# Sequence changes in a 66-residue minibinder against a GreA/GreB family elongation factor

The target is a GreA/GreB family elongation factor from Myxococcia, possibly a single domain of it. Such factors help stalled bacterial RNA polymerase resume transcription. The binder is a minibinder of 66 residues.

Target: MDVKSHFIEELKQVYRDRIASAGRAESEAAAEADQVHADARQREDAKSAAMLGRLESGHRRRRRQAVAEMESLLEFAEKGLRRFAAADRVDLGALVDVRIEDDGGEEERTLFFLPVGAGAELAGPGGDGWVQVVTPRSPVGKALLRARAGDSFEIVIDGRDREWTVVDVG

Starting design: SKVKEDALAYLRELIKNYDLDRVELIMFMLDYLDKNHPGATFEEQLEAIEYALVQTGRMKEGRLVN

Backbone model:
Amino acid sequence: MDVKSHFIEELKQVYRDRIASAGRAESEAAAEADQVHADARQREDAKSAAMLGRLESGHRRRRRQAVAEMESLLEFAEKGLRRFAAADRVDLGALVDVRIEDDGGEEERTLFFLPVGAGAELAGPGGDGWVQVVTPRSPVGKALLRARAGDSFEIVIDGRDREWTVVDVG
Amino acid sequence: SKVKEDALAYLRELIKNYDLDRVELIMFMLDYLDKNHPGATFEEQLEAIEYALVQTGRMKEGRLVN
Repeated sequence: MDVKSHFIEELKQVYRDRIASAGRAESEAAAEADQVHADARQREDAKSAAMLGRLESGHRRRRRQAVAEMESLLEFAEKGLRRFAAADRVDLGALVDVRIEDDGGEEERTLFFLPVGAGAELAGPGGDGWVQVVTPRSPVGKALLRARAGDSFEIVIDGRDREWTVVDVG
Repeated sequence: SKVKEDALAYLRELIKNYDLDRVELIMFMLDYLDKNHPGATFEEQLEAIEYALVQTGRMKEGRLVN
């Protein structure tokens, strides 16, 4: 299994965990609502049941969103992960090495440019070398799209202005 | 397994009666398995759903589970 396929499997596990967690929360809210309804015929308990029903709807919406995002990831991966040459521009499926600098120093990160999964941190094979998932919709993703190795941009996150440099595209 | 065969039978009824996309099919199957196979683990549910989707030509093996 190549390294990109490994990261895709790690992200699938993130979504499986989210689907399971939202499902448990939905079931717990539904069961609590049923118990409140069964135990009381009083008007006071109607408010409690209505609130629990809205909470259940929120959990079901989260579960559906996790399923939909996992499906998008599967469809993307089914088309085959593109091979990038060092001179290629960043696009979906790229692993991007970046250097991030400010007055306090510098750090290096590897980003995986994907259609879903923004902010997920994925462990590499054997636990070595992790990546952070970036999508085209974030400020970092918008700046990175179509960038080449050597390109730099300043991005403000939480009031901090840092210079991001693309070191490698693969 | 009985969970896999039940998931497949249920999926075939869904396809026969409705025009649903894959996300909707997965959601309906999760709901069904939660209710009708409460002893099944989440991993077993996903295995059964993948099995059903593969058997009906809607998914390739190894997509939903490791």

The complexes described here are computed models, and whether a change helps or hurts binding is likewise a computational prediction that no experiment has tested.

In the starting model, the binder lies against two helical stretches of the target, one around K12 to A20 and one from R60 to E78. The second stretch begins with a run of arginines and ends rich in glutamate. Binder helix 2 does much of the work. Its R22 pairs with target E71, while E24, D31 and D34 form salt bridges with target R64, R60 and R63. Between these charges, V23, I26, M27 and L30 pack on the target. On helix 3, F42 covers target R16, I19 and A20, and L46 adds to the contact with R16. The C-terminal tail contributes backbone hydrogen bonds from G62 and R63 to target K12 and from L64 to target R16. The R63 side chain also pairs with target E78, and N66 hydrogen-bonds to target R16.

Each round applies its swaps to the parent, the best design so far.

## Round 1

The swaps are R22K + I26L + F42Y. In the parent, R22 pairs with target E71, I26 packs on target V67, and F42 covers target R16, I19 and A20.

The trio is a far poorer predicted binder, and the parent stays. The model no longer settles on a pose, so there are no new contacts to read. All three swaps are conservative; one possible cost is the polar hydroxyl that Y42 brings to a largely greasy patch.

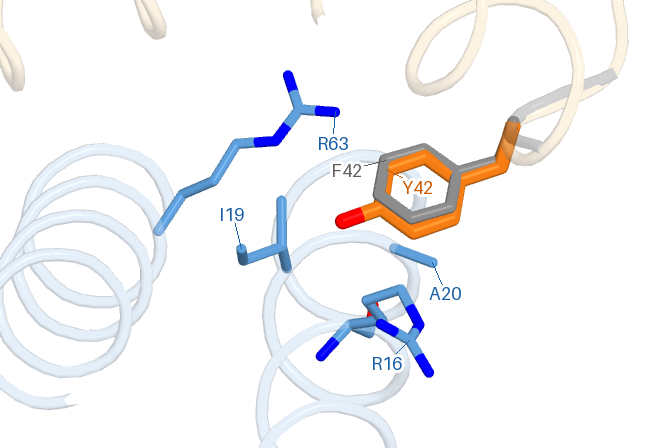
F42Y modelled onto the parent's pose, with the old side chain gray, the new one orange and target residues R16, I19, A20 and R63 blue. These views use one predicted model apiece and draw its polar contacts as dashes; only those that persist from model to model count as bonds in the text.

## Round 2

L30W + R63Y + V65L come together. L30 packs on target R63. Binder R63 packs on target L74 and E78, pairs with E78 and hydrogen-bonds to K12 through its backbone. V65 only grazes target R16.

Predicted binding is far weaker, and the parent is kept. No reliable pose emerges. Y63 has no positive charge to offer target E78, which may be part of the loss.

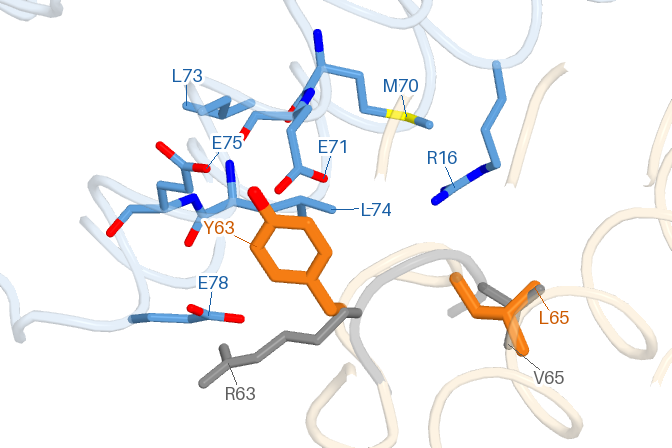
R63Y and V65L modelled onto the parent's pose, near target R16, L74, E75 and E78.

## Round 3

This round combines D19P + L30F + E61P. D19 and E61 sit in loops without steady target contacts; L30 is the helix 2 residue packed on target R63.

Computed binding goes up, and all three swaps carry forward into a new parent. F30 now packs on target I19, while V23 loses its packing on target V67. The larger aromatic ring may reach more greasy surface, and proline can stiffen loops, but the round does not separate these effects.

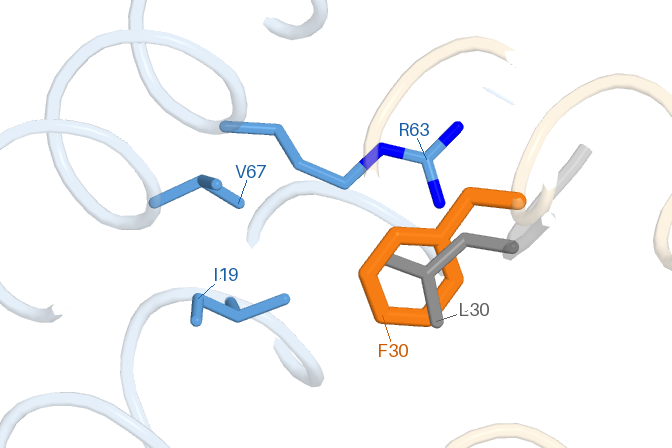
L30F beside target I19, R63 and V67.

## Round 4

The swaps are K4E on helix 1, F28K on helix 2 and T41S in a loop. None of the old residues has a steady target contact.

The calculation sees essentially no difference, and the parent stays. The new side chains do not touch the target either. Elsewhere, E24 pairs with target R64 and M27 packs on target R60, yet these gains bring no predicted benefit. Positions facing away from the target plausibly tolerate such changes.

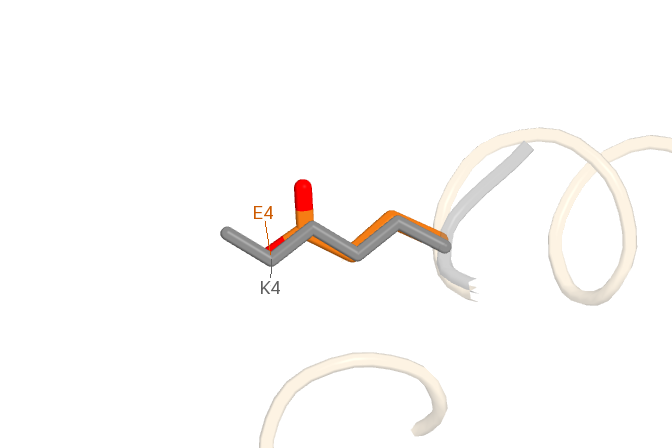
K4E on helix 1, with no target residue close enough to be drawn.

## Round 5

L11A + A40T + T41S are made together, one on helix 1 and two in the loop before helix 3. None of the three old residues steadily touches the target.

The combination is predicted to stabilize the complex, and all three swaps join the parent. The new residues still make no direct contact. Instead, M27 packs on target R60, K60 pairs with target E78, and binder R63 adds a salt bridge to target E71. Any benefit is therefore probably indirect, and the contacts do not show which swap matters.

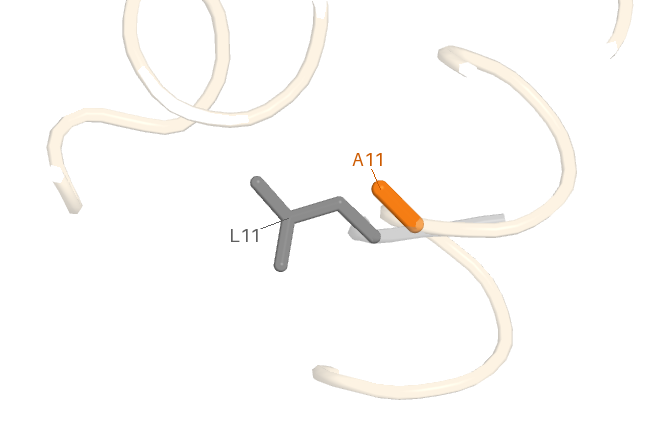
L11A on helix 1, with no target residue close enough to be drawn.

## Round 6

The set is D31N + F42Y + R63E. D31 pairs with target R60 but also sits near the like-charged target E26. F42 covers R16, I19 and A20. Binder R63 pairs with target E71 and E78, packs on L74 and hydrogen-bonds to K12 through its backbone.

The calculation strongly disfavors this set, and the parent is unchanged. The pose is lost. E63 would set a negative charge against two target glutamates, a likely source of repulsion.

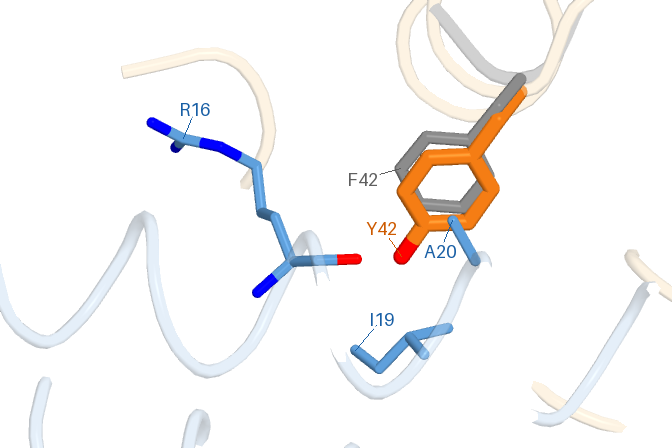
F42Y modelled onto the parent's pose, near target R16, I19 and A20.

## Round 7

R22Y + F42W + N66E alter a charge pair with target E71, the aromatic contact with target R16, I19 and A20, and a hydrogen bond to target R16.

The result is a much poorer predicted binder, so the parent remains. No dependable pose is found. E66 could in principle suit target R16, but Y22 gives up the positive charge facing E71, which may cost more.

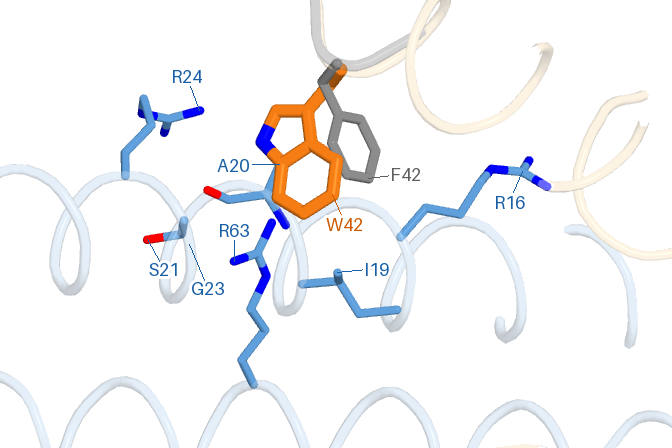
F42W modelled onto the parent's pose, near target R16, I19, A20 and R63.

## Round 8

Here the swaps are V23D + E24Q + L46Y. V23 packs on target R64, A68 and E71, E24 lightly touches R64, and L46 packs on R16.

Computed binding drops steeply, and none of the swaps is kept. The model cannot place the binder with confidence. D23 swaps a greasy side chain for a negative one beside target E71, a plausible penalty.

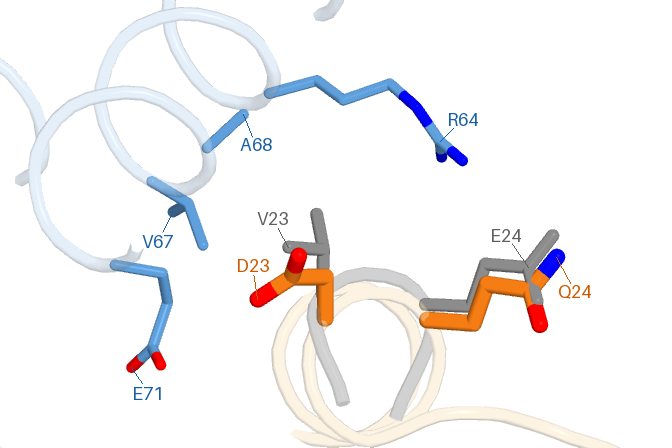
V23D and E24Q modelled onto the parent's pose, near target R64, V67, A68 and E71.

## Round 9

F30T + Q45N + R63M are introduced. F30 packs on target I19 and R63, Q45 makes slight contact with target R63, and binder R63 holds its salt bridges to target E71 and E78.

The trio is predicted to destabilize the complex severely, and the parent stands. No trustworthy pose remains. T30 offers less greasy surface and M63 has no charge, so either could contribute.

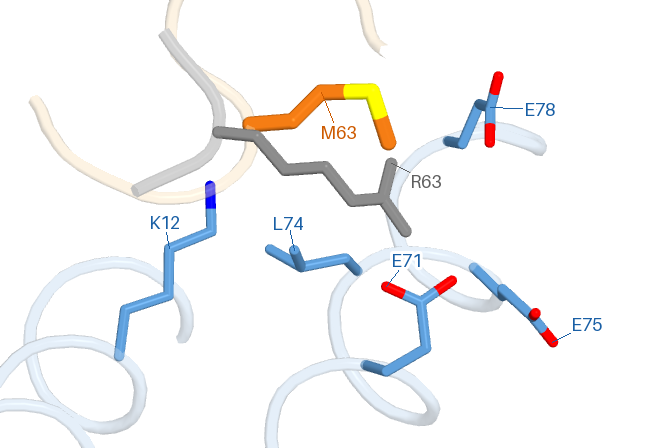
R63M near target K12, E71, L74, E75 and E78.

## Round 10

The swaps are E24S + F42T + M59Q. E24 lies lightly against target R64, F42 covers R16, I19 and A20, and M59 brushes E71.

Predicted binding is about level with the parent, which is retained. S24 hydrogen-bonds to target R64, and T42 still packs on I19 and A20 but not R16. Q59 has no steady contact. Several contacts elsewhere disappear, including the K60 salt bridge with target E78. The small T42 may fit without disturbing the pose, though partner swaps could mask a cost.

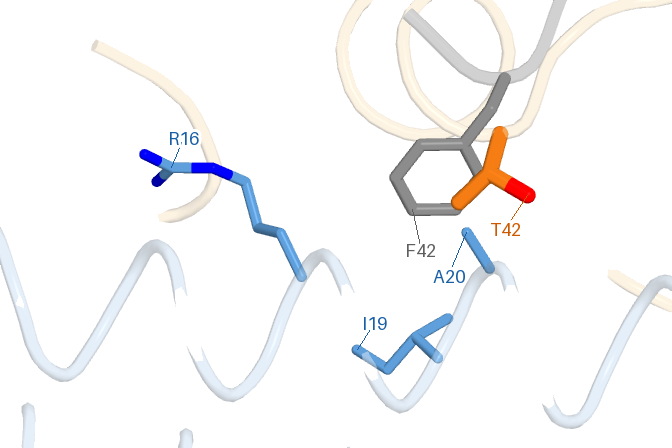
F42T near target R16, I19 and A20.

## Round 11

M27Y + D31E + L64F change a packing residue on target R60, R63 and R64, the acid paired with target R60, and a tail residue whose backbone hydrogen-bonds to target R16.

The calculation ranks this version far below the parent, which is kept. The binder shifts. Y27 packs on target I19, R63 and V67, E31 pairs with R54 instead of R60, and F64 packs on E71 and L74. The backbone bonds from G62, R63 and V65 to target K12 vanish. The added bulk may push the tail out of place.

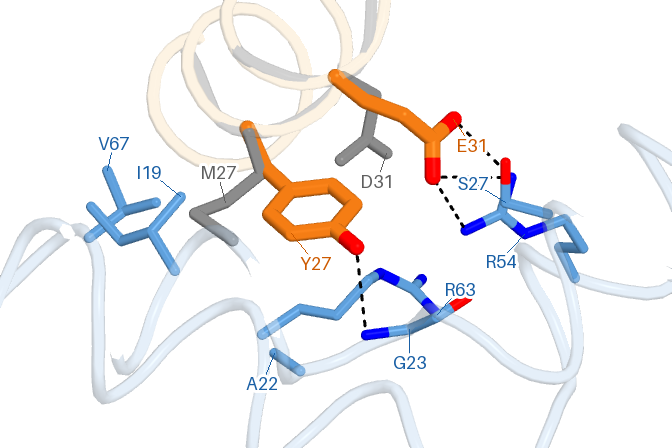
M27Y and D31E in the new pose, with the old binder laid over it, near target I19, R54, R63 and V67.

## Round 12

I26V + D34E + F42I are combined. I26 packs on target V67 and E71, D34 pairs with target R63, and F42 covers R16, I19 and A20.

Predicted binding is much weaker, and the parent carries on. E34 keeps its salt bridge, but V26 reaches only V67 and I42 only A20. V23 loses E71, and two tail backbone bonds go. Smaller side chains at 26 and 42 probably leave less surface covered.

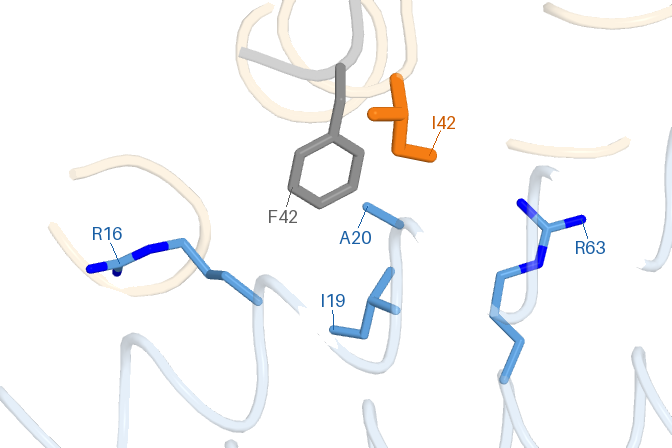
F42I near target R16, I19, A20 and R63.

## Round 13

The swaps are I26R + D34Y + F42Y, at the same three positions with the same parent contacts.

This is a far poorer predicted binder, and the parent is unchanged. The model finds no convincing pose. Y34 cannot supply the negative charge that met target R63, a likely part of the loss.

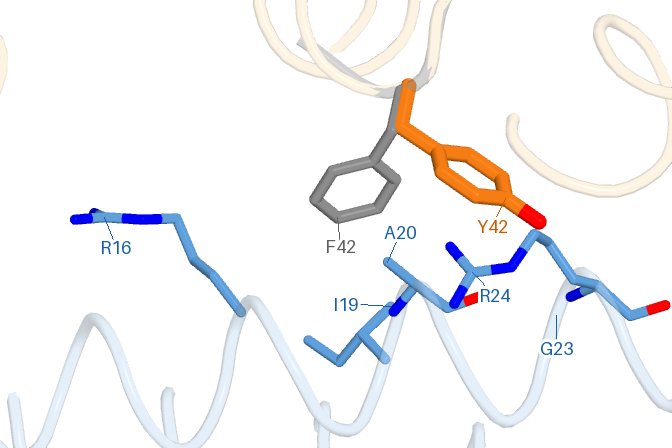
F42Y modelled onto the parent's pose, near target R16, I19, A20 and R24.

## Round 14

R22N + E24M + L64V replace the partner of target E71, a residue lightly touching target R64, and a tail residue bound to target R16 through its backbone.

Computed binding falls sharply, and the parent holds. There is no stable pose to inspect. N22 is neutral, so the charge attraction to target E71 is gone, which may matter.

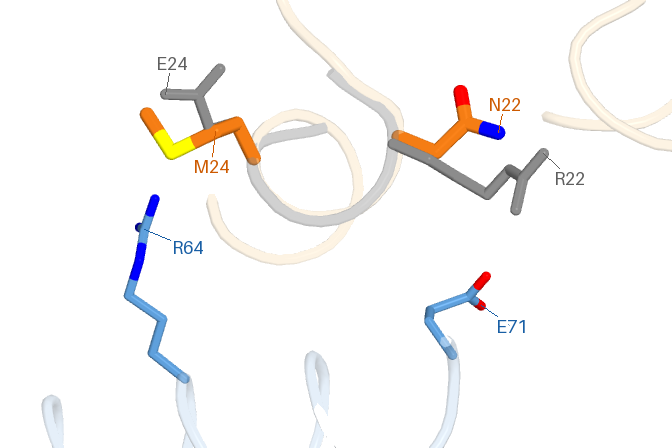
R22N and E24M modelled onto the parent's pose, near target R64 and E71.

## Round 15

M27N + D34E + R63Y are made together. M27 packs on target R60, R63 and R64, D34 pairs with target R63, and binder R63 pairs with E71 and E78.

The complex is predicted to be greatly destabilized, and nothing carries forward. Its pose is unresolved. E34 keeps its charge, but Y63 loses one that faced two glutamates, a reasonable suspect.

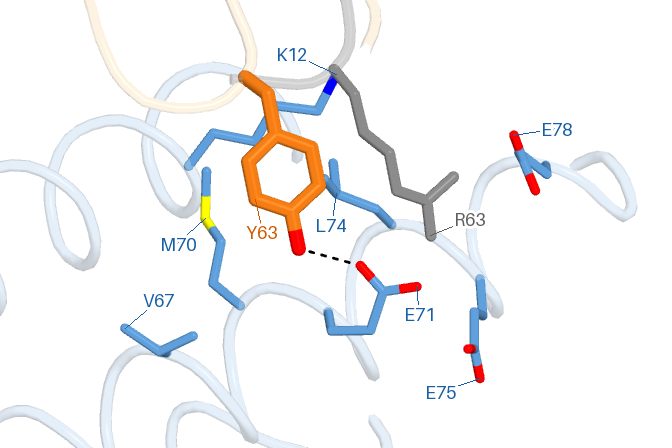
R63Y near target K12, E71, L74, E75 and E78.

## Round 16

The set is M27E + F30W + Q45Y. M27 packs on three target arginines, F30 on target I19 and R63, and Q45 barely reaches R63.

The calculation disfavors it heavily, leaving the parent in place. Again no pose is secure. A negative E27 near arginines looks suitable on charge alone, so the contacts do not explain the result; the extra bulk of W30 and Y45 is one possibility.

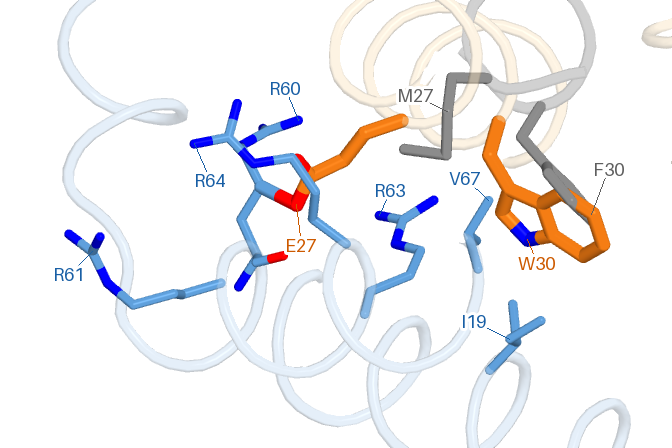
M27E and F30W near target I19, R60, R63, R64 and V67.

## Round 17

E24I + M59L + V65L are swapped in. E24 and M59 lightly touch target R64 and E71, and the backbone of V65 hydrogen-bonds to target K12.

Predicted binding is far weaker, and the parent persists. The model gives no firm pose. I24 puts a greasy side chain where a negative one faced target R64, which may be unfavorable.

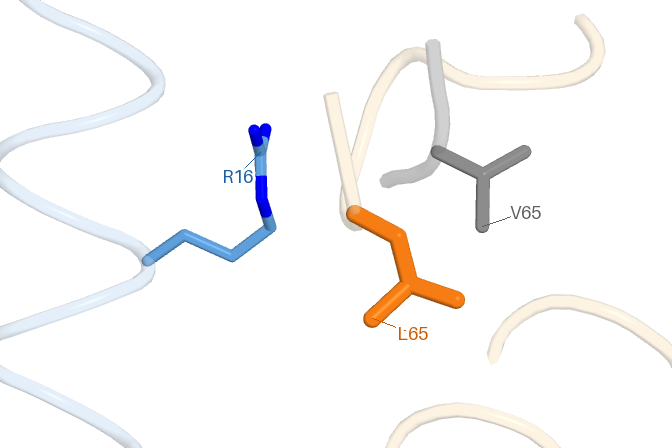
V65L near target R16.

## Round 18

V23T + D31P + M59S alter the packing on target R64, A68 and E71, the salt bridge to target R60, and a light contact with E71.

The trio is a drastically poorer predicted binder, and the parent stays. The pose does not hold. Proline tends to disrupt helices, and P31 falls within helix 2, so it is a strong suspect.

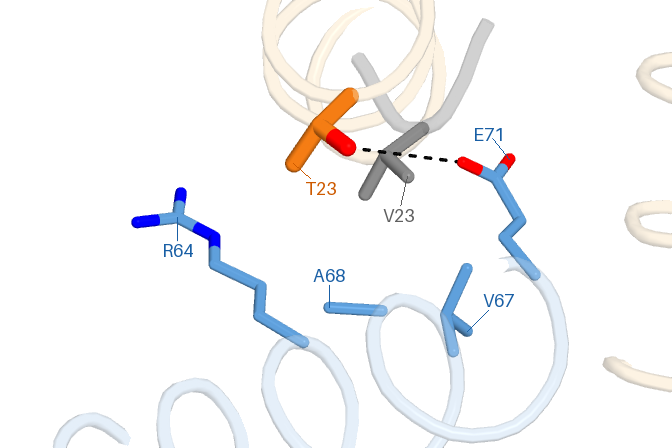
V23T near target R64, V67, A68 and E71.

## Round 19

The swaps are M27Q + F28K + S41T. M27 packs on target R60, R63 and R64; F28 and S41 have no steady target contact.

Computed binding goes down by a large margin, and the parent is retained. The pose shifts. Q27 hydrogen-bonds to target Q65, K28 and T41 remain without contacts, and F30 loses target I19. Since 28 and 41 lie off the interface, the polar Q27 is the likelier cause.

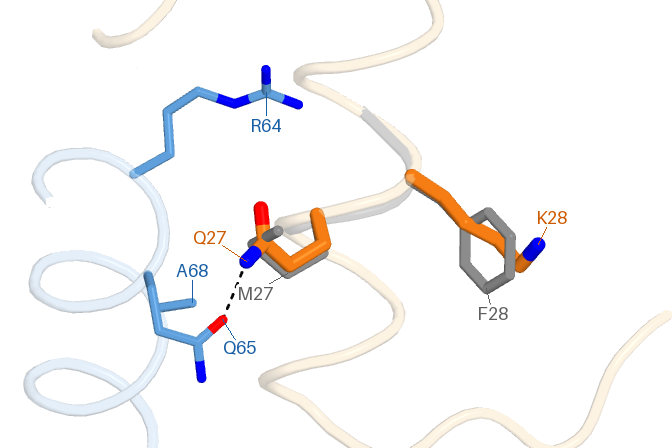
M27Q and F28K in the new pose, with the old binder laid over it, near target R64, Q65 and A68.

## The final design

The best design is the parent formed in round 5. It carries L11A, D19P, L30F, A40T, T41S and E61P, and is a far better predicted binder than the starting design.

Final design: SKVKEDALAYARELIKNYPLDRVELIMFMFDYLDKNHPGTSFEEQLEAIEYALVQTGRMKPGRLVN

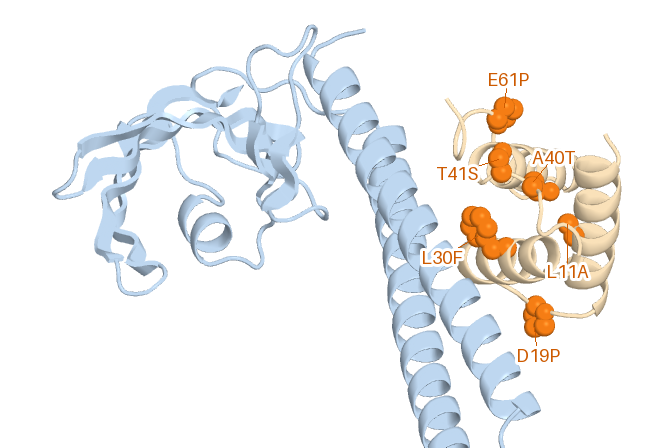
The whole final complex, with the target pale blue, the binder pale orange and the side chains that differ from the start shown as orange spheres.

## What this target wants from a binder

The predictions favor a helix with greasy and charged residues interleaved, plus a well-anchored tail. Because swaps came in threes, most of these lessons are tentative.

On helix 2, the model keeps V23, I26 and M27 as greasy packing residues; every set that changes one of them fares far worse. M27 has the clearest case. At position 30, phenylalanine belongs to an improved set, while sets with tryptophan or threonine fail.

Charge should mirror the target: R22 and R63 toward its glutamates, D31 and D34 toward its arginines. Matching charge is not enough, since sets with K22, E31 or E34 also fail.

F42 suits the patch at target R16, I19 and A20, but is not proven essential. Sets with tyrosine, tryptophan or isoleucine there do badly, yet one with threonine holds level. Position 24 also accepts serine in that set.

In the tail, the predictions favor preserving the backbone bonds to target K12 and R16 and avoiding bulk that might displace them. Away from the interface there is more freedom, and some changes there accompany predicted gains that the contacts do not fully explain.